# Mutating a nanobody against a Bradyrhizobium transcriptional regulator

The target is a transcriptional regulator from Bradyrhizobium: MAADDPDFASWLPVIGKSLAYLCMADAIKHDPDRFKETLPRVDFLEALGLSHEDASKAAGSTPGSVRVLKFNRDKKAKNGKKGSKKARASR

The starting nanobody, numbered sequentially along its chain: QVQLVESGGGLVQAGDSLRLSCAASGRTGSLAELGWFRQAPGKERERVASIDGSAGITDYADSVKGRFTISRDNAKRTLYLQMNTLKPEDTAVYYCAATDFFDREYWGQGTQVTVSS

This is the structural model for those sequences.
């Protein structure tokens, strides 16, 4: 598939995003207390392979907001807090 | 699939306050960001304020910081813009806007705000 823009290749990002959205909806259904918070959603979606930008949007947030939230979490982790392990361990 | 409808615009005096409302309907669960934009005659549309969908983090244009407050009521699916200490330069058509996970943009039809001196 040299210089052409085939229909299948243009649909791959749409398919991937759609599947990630469904996976997030299913995860929220089965663990609503954990996934009411933004960063656990982002961690879950990034673990599926989504970029920071796409994971942030699929979590119902923005890349800028998530960057702030991660910065605050990382400061607490340097002070001994381990929040990122819990977000990952639930999946 | 998402519809946005603004209300609350009108003619007010400089120094007055006004609250805009934006009712959201349809499949609003995929929205990542909501916001208010404005466009004065002969000018480019500019962002006024935004709020993200889940974390509630807000951002404001410098020209409105300290005077305007964006907020939302999730039960009513309504976005608000509280505009205090209005100035003639705030005169514009105000639009409610939202962006979903697929980068689709949704826009209201706009509501006119006119601030007389």
């Amino acid at each position: 598939m040299a210089a052409d823009d085939p229909d299948f290749a243009s649909w791959l990002p749409v398919i991937g995003k759609s599947l990630a959205y469904l996976c997030m909806a299913d995860a929220i259904k089965h663990d609503p207390d954990r996934f009411k918070e933004t960063l656990p959603r982002v961690d879950f979606l990034e673990a599926l392979g989504l970029s920071h930008e796409d994971a942030s949007k699929a979590a119902g947030s923005t890349p800028g907001s998530v960057r702030v939230l991660k910065f605050n979490r990382d400061k607490k982790a340097k002070n001994g807090k381990k929040g990122s392990k819990k977000a990952r361990a639930s999946r | 699939q998402v519809q946005l409808v603004e209300s609350g615009g009108g003619l007010v005096q400089a120094g007055d306050s006004l609250r805009l409302s934006c009712a959201a309907s349809g499949r609003t669960g995929s929205l990542a960001e909501l916001g208010w934009f404005r466009q004065a005659p002969g000018k480019e549309r500019e962002r006024v304020a935004s709020i993200d969908g889940s974390a509630g983090i807000t951002d404001y244009a410098d020209s409105v910081k300290g005077r305007f407050t964006i907020s939302r009521d999730n039960a009513k699916r309504t976005l608000y813009l509280q505009m205090n200490t209005l100035k003639p330069e705030d005169t514009a058509v105000y639009y409610c806007a939202a962006t979903d996970f697929f980068d689709r943009e949704y826009w209201g039809q706009g509501t006119q705000v006119t601030v007389s001196s």

All structures here are computed, so every effect on binding is a prediction rather than a measurement.

## 1. I57V

How does the I57V mutant bind compared with the starting design?

It is predicted to bind about as well. In the binder's CDR2 loop, I57 rests against target S65 and L69. Valine, one carbon shorter, keeps S65 but loses L69, apparently at little cost. The starting design stays.

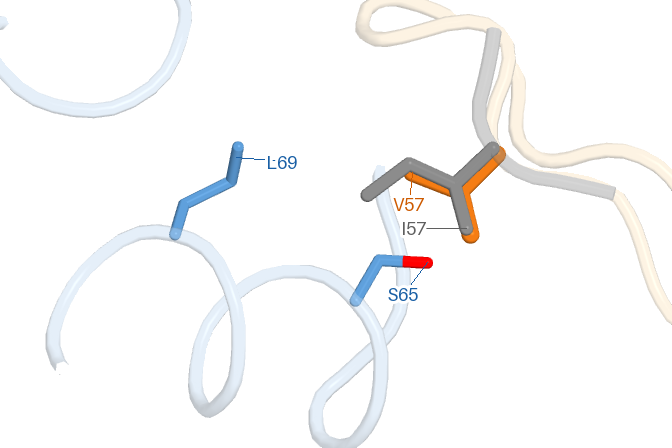
I57V near target S65 and L69, with the old side chain gray, the new one orange and the target's residues blue. In every panel, a dashed line is a polar contact in that particular model; the text goes by what most predictions agree on, which may be fewer bonds.

## 2. G53W

What would you expect G53W to do to binding?

Probably nothing much, and glycine is kept. This CDR2 residue hydrogen-bonds to target G60, backbone to backbone, and tryptophan does the same. Binder A32 gains contact with G60, while binder S54 loses side-chain hydrogen bonds to the backbone of target A59 and G60, so gains and losses may cancel.

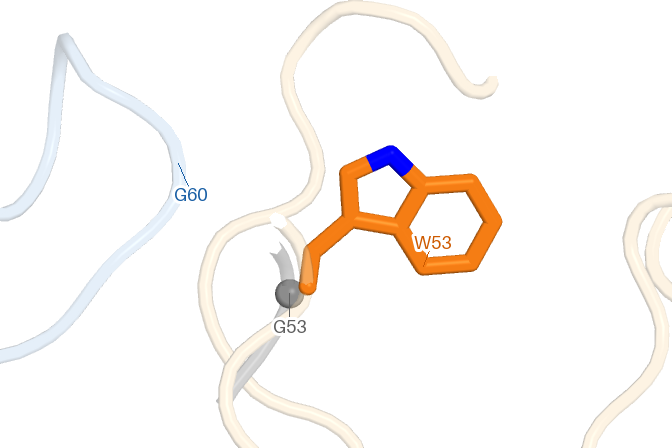
G53W beside target G60.

## 3. E33Q

Does binding rise after E33Q?

No, it is predicted to fall, so E33 stays. This CDR1 glutamate lies against target T62, and the mutant cannot be placed reliably on the target. Glutamine is similar in size but neutral, which suggests that the charge matters, though the T62 contact does not show why.

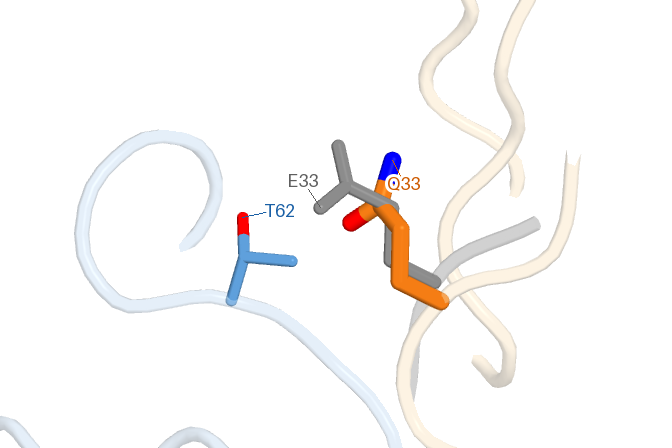
E33Q beside target T62.

## 4. F102M

How does the F102M mutant compare with the best design so far?

It is predicted to bind more tightly, and F102M is carried forward. In CDR3, phenylalanine touches target K17 and S18, whereas methionine touches V14 and K17. Its flexible, nonpolar chain may fit better against the valine on this helix. The gain comes despite lost contacts between binder S30 and target Y21, and between binder F101 and target D54.

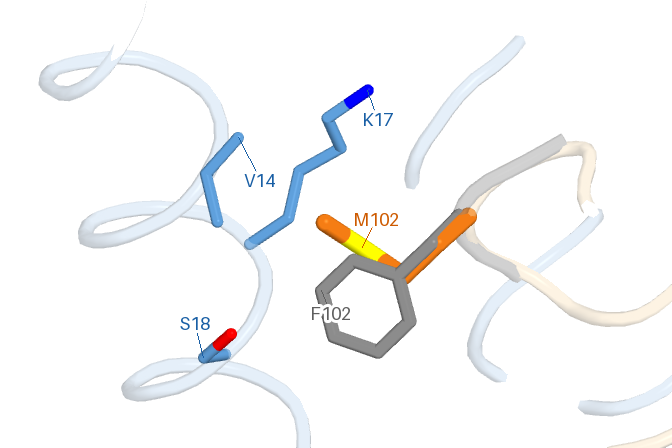
F102M with target V14, K17 and S18.

## 5. D52S

What effect, if any, should D52S have on binding?

It is expected to weaken it greatly, and D52 stays. This CDR2 aspartate sits against target S61 and S65 and hydrogen-bonds to both. With serine, no dependable complex emerges. A carboxylate is a good partner for hydroxyl groups, and a shorter, neutral side chain probably cannot replace it.

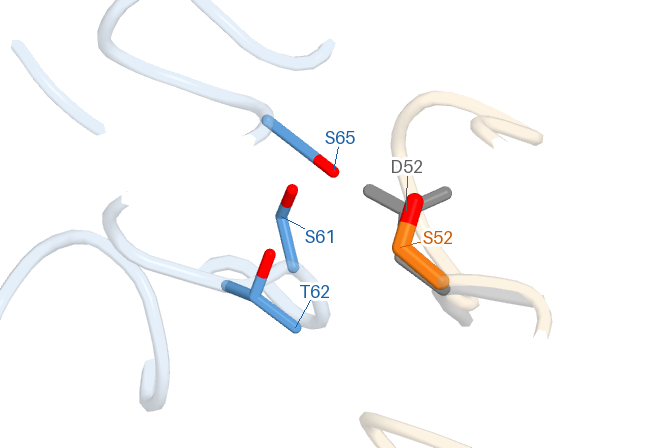
D52S overlaid on the earlier pose, with target S61, T62 and S65.

## 6. F101W

Does F101W increase binding?

No, predicted binding falls, and F101 is kept. This CDR3 ring nestles among target K17, Y21, K57 and A58, where an aromatic ring and the lysines' carbon chains offer nonpolar surface. Tryptophan keeps these neighbors and adds S18, so the contacts alone do not explain the loss. Its shape may fit less well.

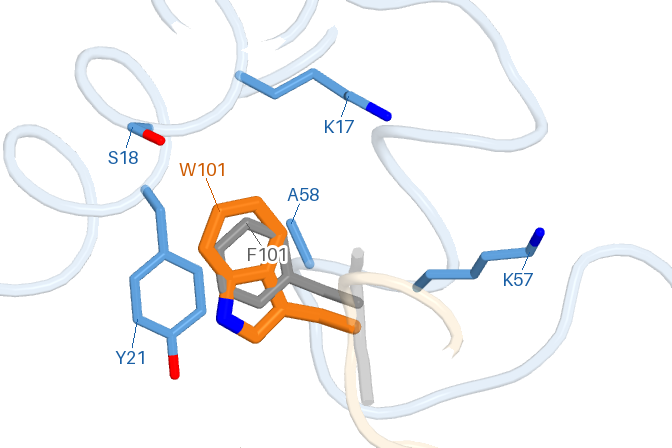
F101W among target K17, S18, Y21, K57 and A58.

## 7. D52T/M102L

How does D52T/M102L bind relative to the best design so far?

It is predicted to bind far more weakly and is set aside. The mutations replace both the aspartate bonded to target S61 and S65 and the methionine against target V14 and K17. The mutant's position is uncertain. Losing D52 could be enough, judging by D52S, so leucine's own effect is unknown.

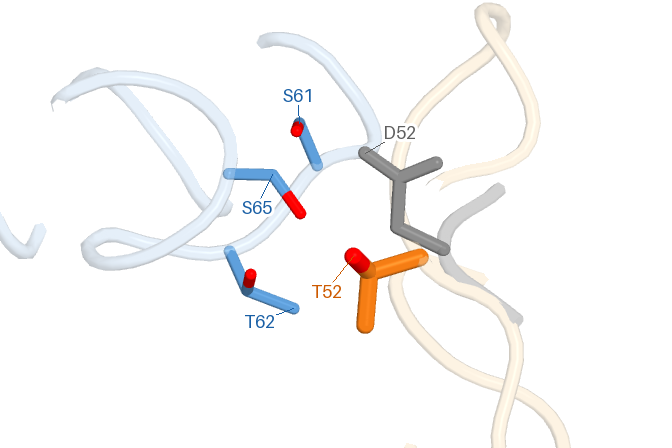
D52T overlaid on the earlier pose, with target S61, T62 and S65.

## 8. A32E/D52H

What is A32E/D52H likely to do to binding?

The prediction is a large loss, and neither mutation is kept. In CDR1, A32 touches target K57. Glutamate could in principle pair with that lysine, but there is no trustworthy structure to show it. Histidine puts a bulky ring where aspartate bonds to target S61 and S65, a plausible cause that this pair does not isolate.

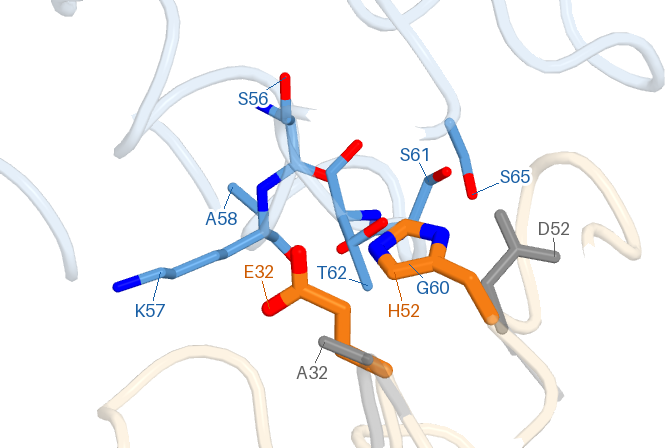
A32E/D52H superimposed on the earlier pose, near target K57, G60, S61, T62 and S65.

## 9. I57L

Does binding go up with I57L?

No, computed binding drops sharply, so I57 remains. Isoleucine lies against target S65 and L69, while the leucine mutant finds no convincing fit. Since valine is tolerated, the branch next to the backbone that it shares with isoleucine may matter more here than size.

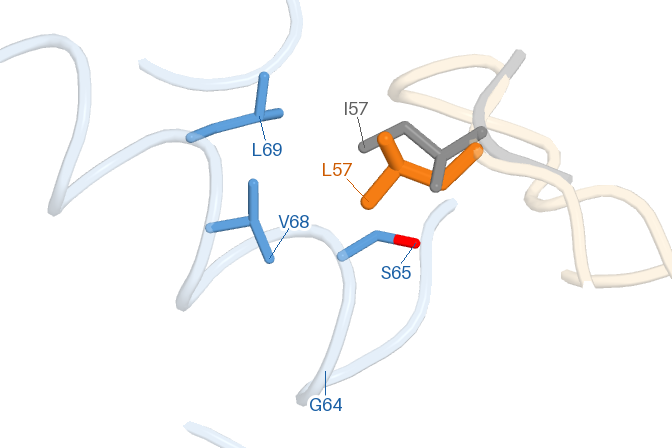
I57L overlaid on the earlier pose, with target G64, S65, V68 and L69.

## 10. D52A

How well does the D52A mutant bind compared with the best design so far?

Its predicted binding is much weaker, and it is dropped. Alanine's methyl group cannot hydrogen-bond to target S61 or S65, and the modelled complex is unreliable. Together with D52S, this points to the aspartate as a polar anchor.

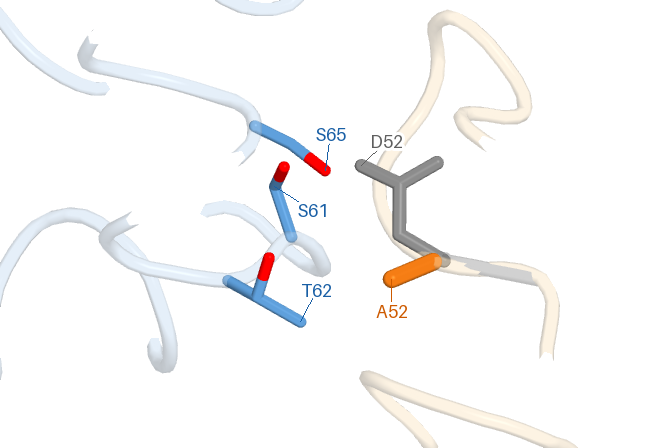
D52A superimposed on the earlier pose, with target S61, T62 and S65.

## 11. A32H/D52Q

What would you expect from A32H/D52Q?

Much weaker binding is predicted, so both mutations are discarded. Histidine replaces the small alanine beside target K57, and glutamine replaces the aspartate at target S61 and S65. No clear binding arrangement results. Glutamine can form hydrogen bonds but may suit the site poorly, being longer and uncharged. Histidine's share cannot be separated.

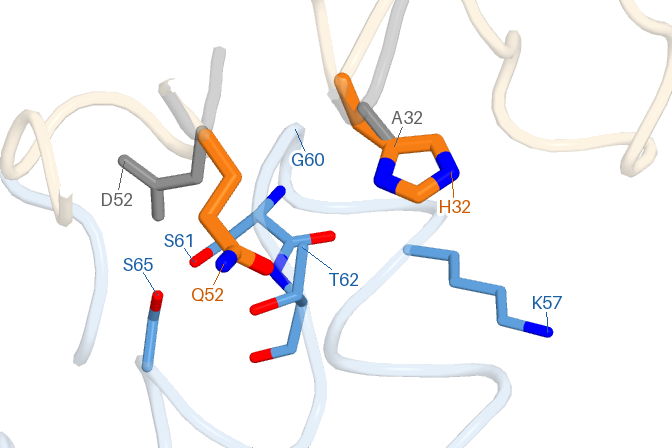
A32H/D52Q overlaid on the earlier pose, with target K57, G60, S61, T62 and S65.

## 12. A55V/F101I

Does binding rise after A55V/F101I?

No, it is predicted to fall steeply, and the pair is dropped. A55 in CDR2 only grazes target T38, S61 and L69, while binder F101 sits among target K17, Y21, K57 and A58. The mutant cannot be placed with confidence. Valine may crowd its neighbors, isoleucine may be a poor substitute for a flat ring, or both.

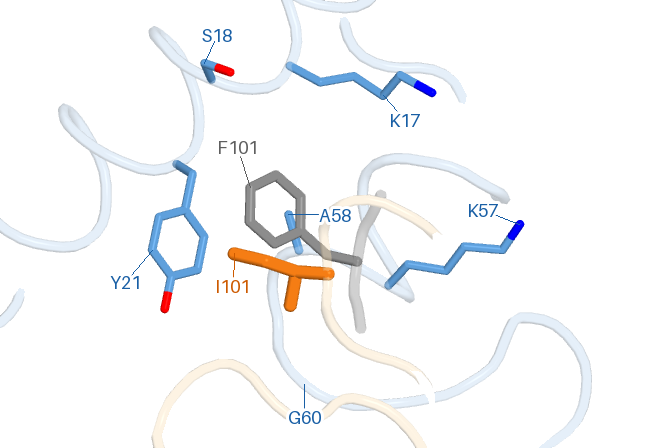
F101I overlaid on the earlier pose, near target K17, Y21, K57 and A58.

## 13. F101Y

How does the F101Y mutant measure up to the best design so far?

It is predicted to bind far more weakly, so phenylalanine stays. Tyrosine adds only a hydroxyl to the ring lying among target K17, Y21, K57 and A58, yet the complex becomes uncertain. Taken with F101W, this suggests a site sensitive to both shape and polarity.

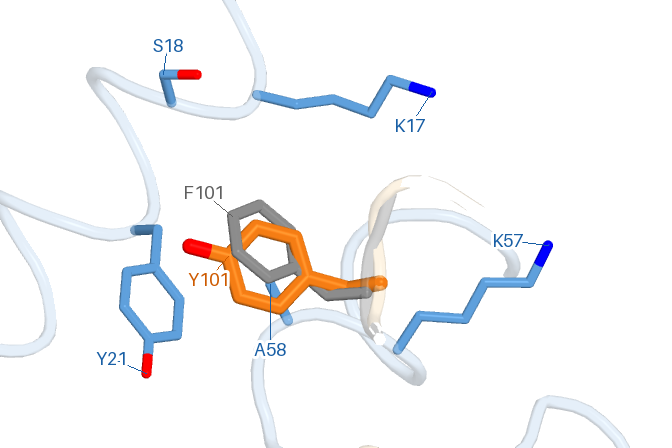
F101Y superimposed on the earlier pose, with target K17, S18, Y21, K57 and A58.

## 14. S54D/D103N

What should S54D/D103N do to the strength of binding?

It is expected to reduce it severely and is not kept. S54 in CDR2 hydrogen-bonds to target T38 and the backbone of A59 and G60, and D103 in CDR3 forms a salt bridge with target K57. The mutant's contacts are unresolved. Aspartate lacks serine's hydrogen-bond donor and asparagine lacks the charge for a salt bridge, so either could be responsible.

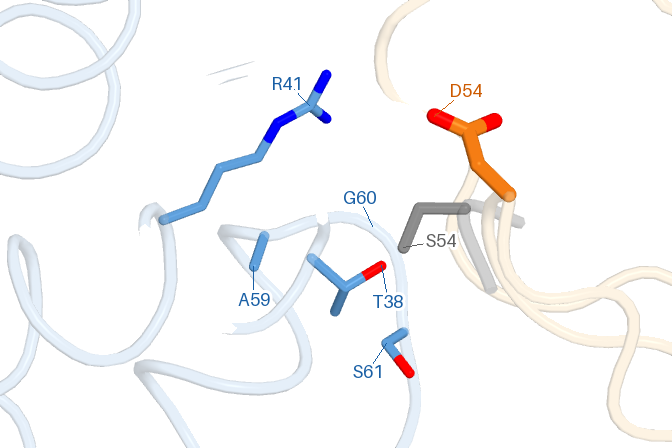
S54D overlaid on the earlier pose, with target T38, R41, A59, G60 and S61.

## 15. S30Y/A55K

Does S30Y/A55K strengthen binding?

No, predicted binding falls a long way, and the mutant is set aside. S30 in CDR1 just brushes target Y21, and binder A55 has only faint contact with target T38, S61 and L69. Both replacements are much larger, and no reliable complex is found. Crowding at either site, or lysine's charge, could be the cause.

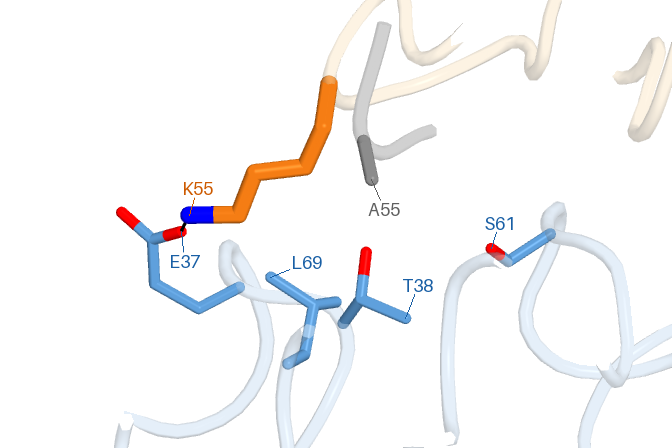
A55K near target E37, T38, S61 and L69.

## 16. L31F

How does the L31F mutant bind compared with the best design so far?

It is predicted to bind much more weakly and is dropped. L31 in CDR1 hardly reaches target G60, so direct contacts do not explain why the mutant has no well-defined placement. The larger ring may disturb the shape of the loop.

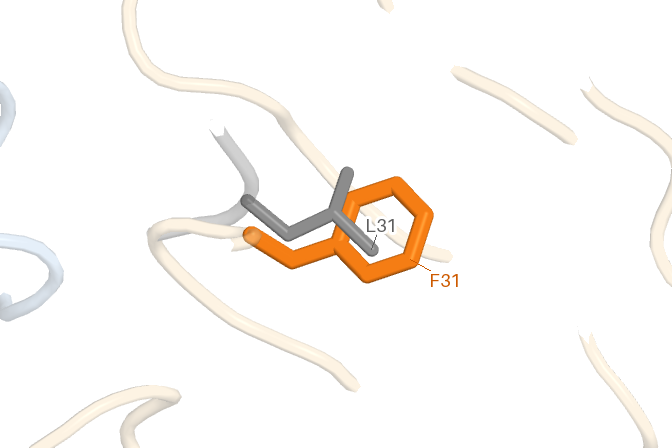
L31F overlaid on the earlier pose, with no target residue close enough to draw.

## 17. S30G/L31I

What would you expect S30G/L31I to do to binding?

It is predicted to strengthen it, and both mutations join F102M. Where serine only skims target Y21, binder G30 hydrogen-bonds to it through the backbone. Binder I31 stays as marginal to target G60 as leucine is. Glycine's flexibility may let CDR1 turn toward Y21, but neither mutation is tested alone, so the credit belongs to the pair.

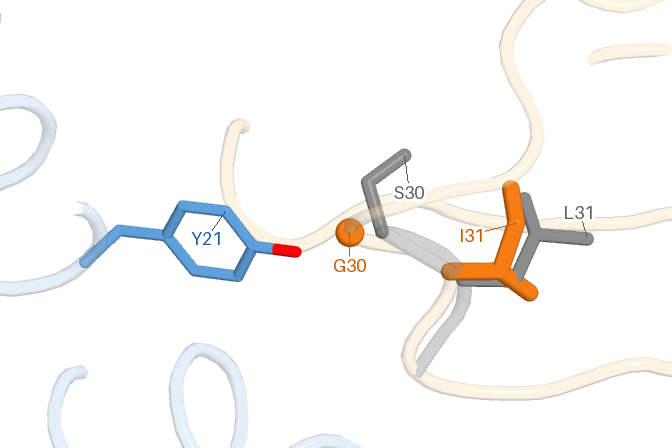
S30G/L31I near target Y21.

## 18. S54N

Does binding rise after S54N?

Yes, it is predicted to rise, and S54N is carried forward. Asparagine keeps the hydrogen bond to target T38, along with the packing and backbone-to-backbone bond at G60. It gives up serine's side-chain bonds to the backbone of target A59 and G60 and reaches the backbone of K36 instead. The longer neutral amide, both donor and acceptor, may span this polar patch better.

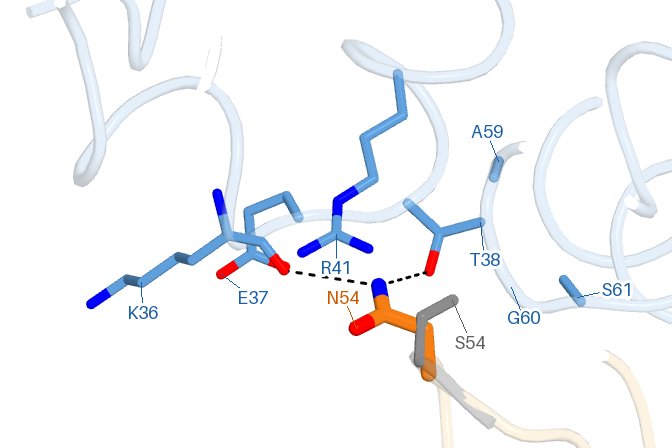
S54N among target K36, T38, R41, A59 and G60.

## 19. A32I

How does the A32I mutant compare with the best design so far?

It is predicted to bind more tightly, and A32I is kept. Alanine touches only target K57, whereas isoleucine also covers G60, S61 and T62. Binder D52 gains hydrogen bonds to the side chain and backbone of target T62, and further bonding to S65. Filling this space may steady that network, apparently outweighing the loss of binder G53's backbone bond to target G60 and binder F101's contact with target A58.

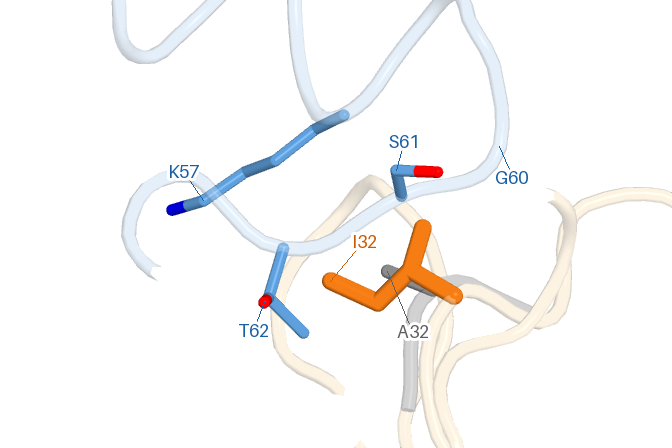
A32I with target K57, G60, S61 and T62.

## What does this target want from a binder?

The best design overall carries S30G/L31I/A32I/S54N/F102M. It has a confidently modelled interface and is predicted to bind far better than the starting design.

Its sequence is: QVQLVESGGGLVQAGDSLRLSCAASGRTGGIIELGWFRQAPGKERERVASIDGNAGITDYADSVKGRFTISRDNAKRTLYLQMNTLKPEDTAVYYCAATDFMDREYWGQGTQVTVSS

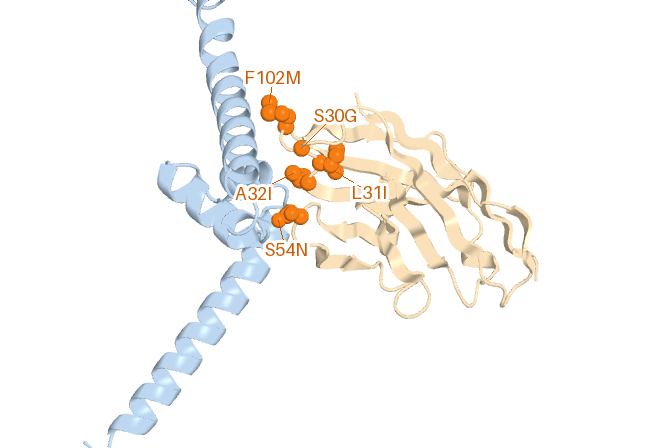
The whole final complex, with the target pale blue, the binder pale orange and the side chains that differ from the start as orange spheres.

Around the target's G60 to T62 loop, the predictions favor hydrogen bonds flanked by nonpolar packing. The binder's position 52 calls for aspartate, bonded to target S61, T62 and S65. Position 54 suits a neutral amide, which in the final complex bonds to target T38 and R41, while the backbone of binder A55 bonds to T38 and S61. Isoleucine at binder position 32 covers the loop, and isoleucine at 57 meets target S65, V68 and L69, with valine tolerated there in the starting design.

Against the target's helices, the predictions favor the binder's plain aromatic F101 among target K17, Y21 and K57, and its flexible M102 at target V14 and K17. Binder G30, introduced with I31, offers its backbone to target Y21. Binder D103 keeps a salt bridge with target K57, despite lying near the like-charged target E53.

The predictions argue against replacing the binder's D52 or F101, swapping its E33 for glutamine, or placing leucine at 57 or phenylalanine at 31. Larger residues at 30 or 55, aspartate at 54 and asparagine at 103 also call for caution, though that evidence comes only from paired mutations.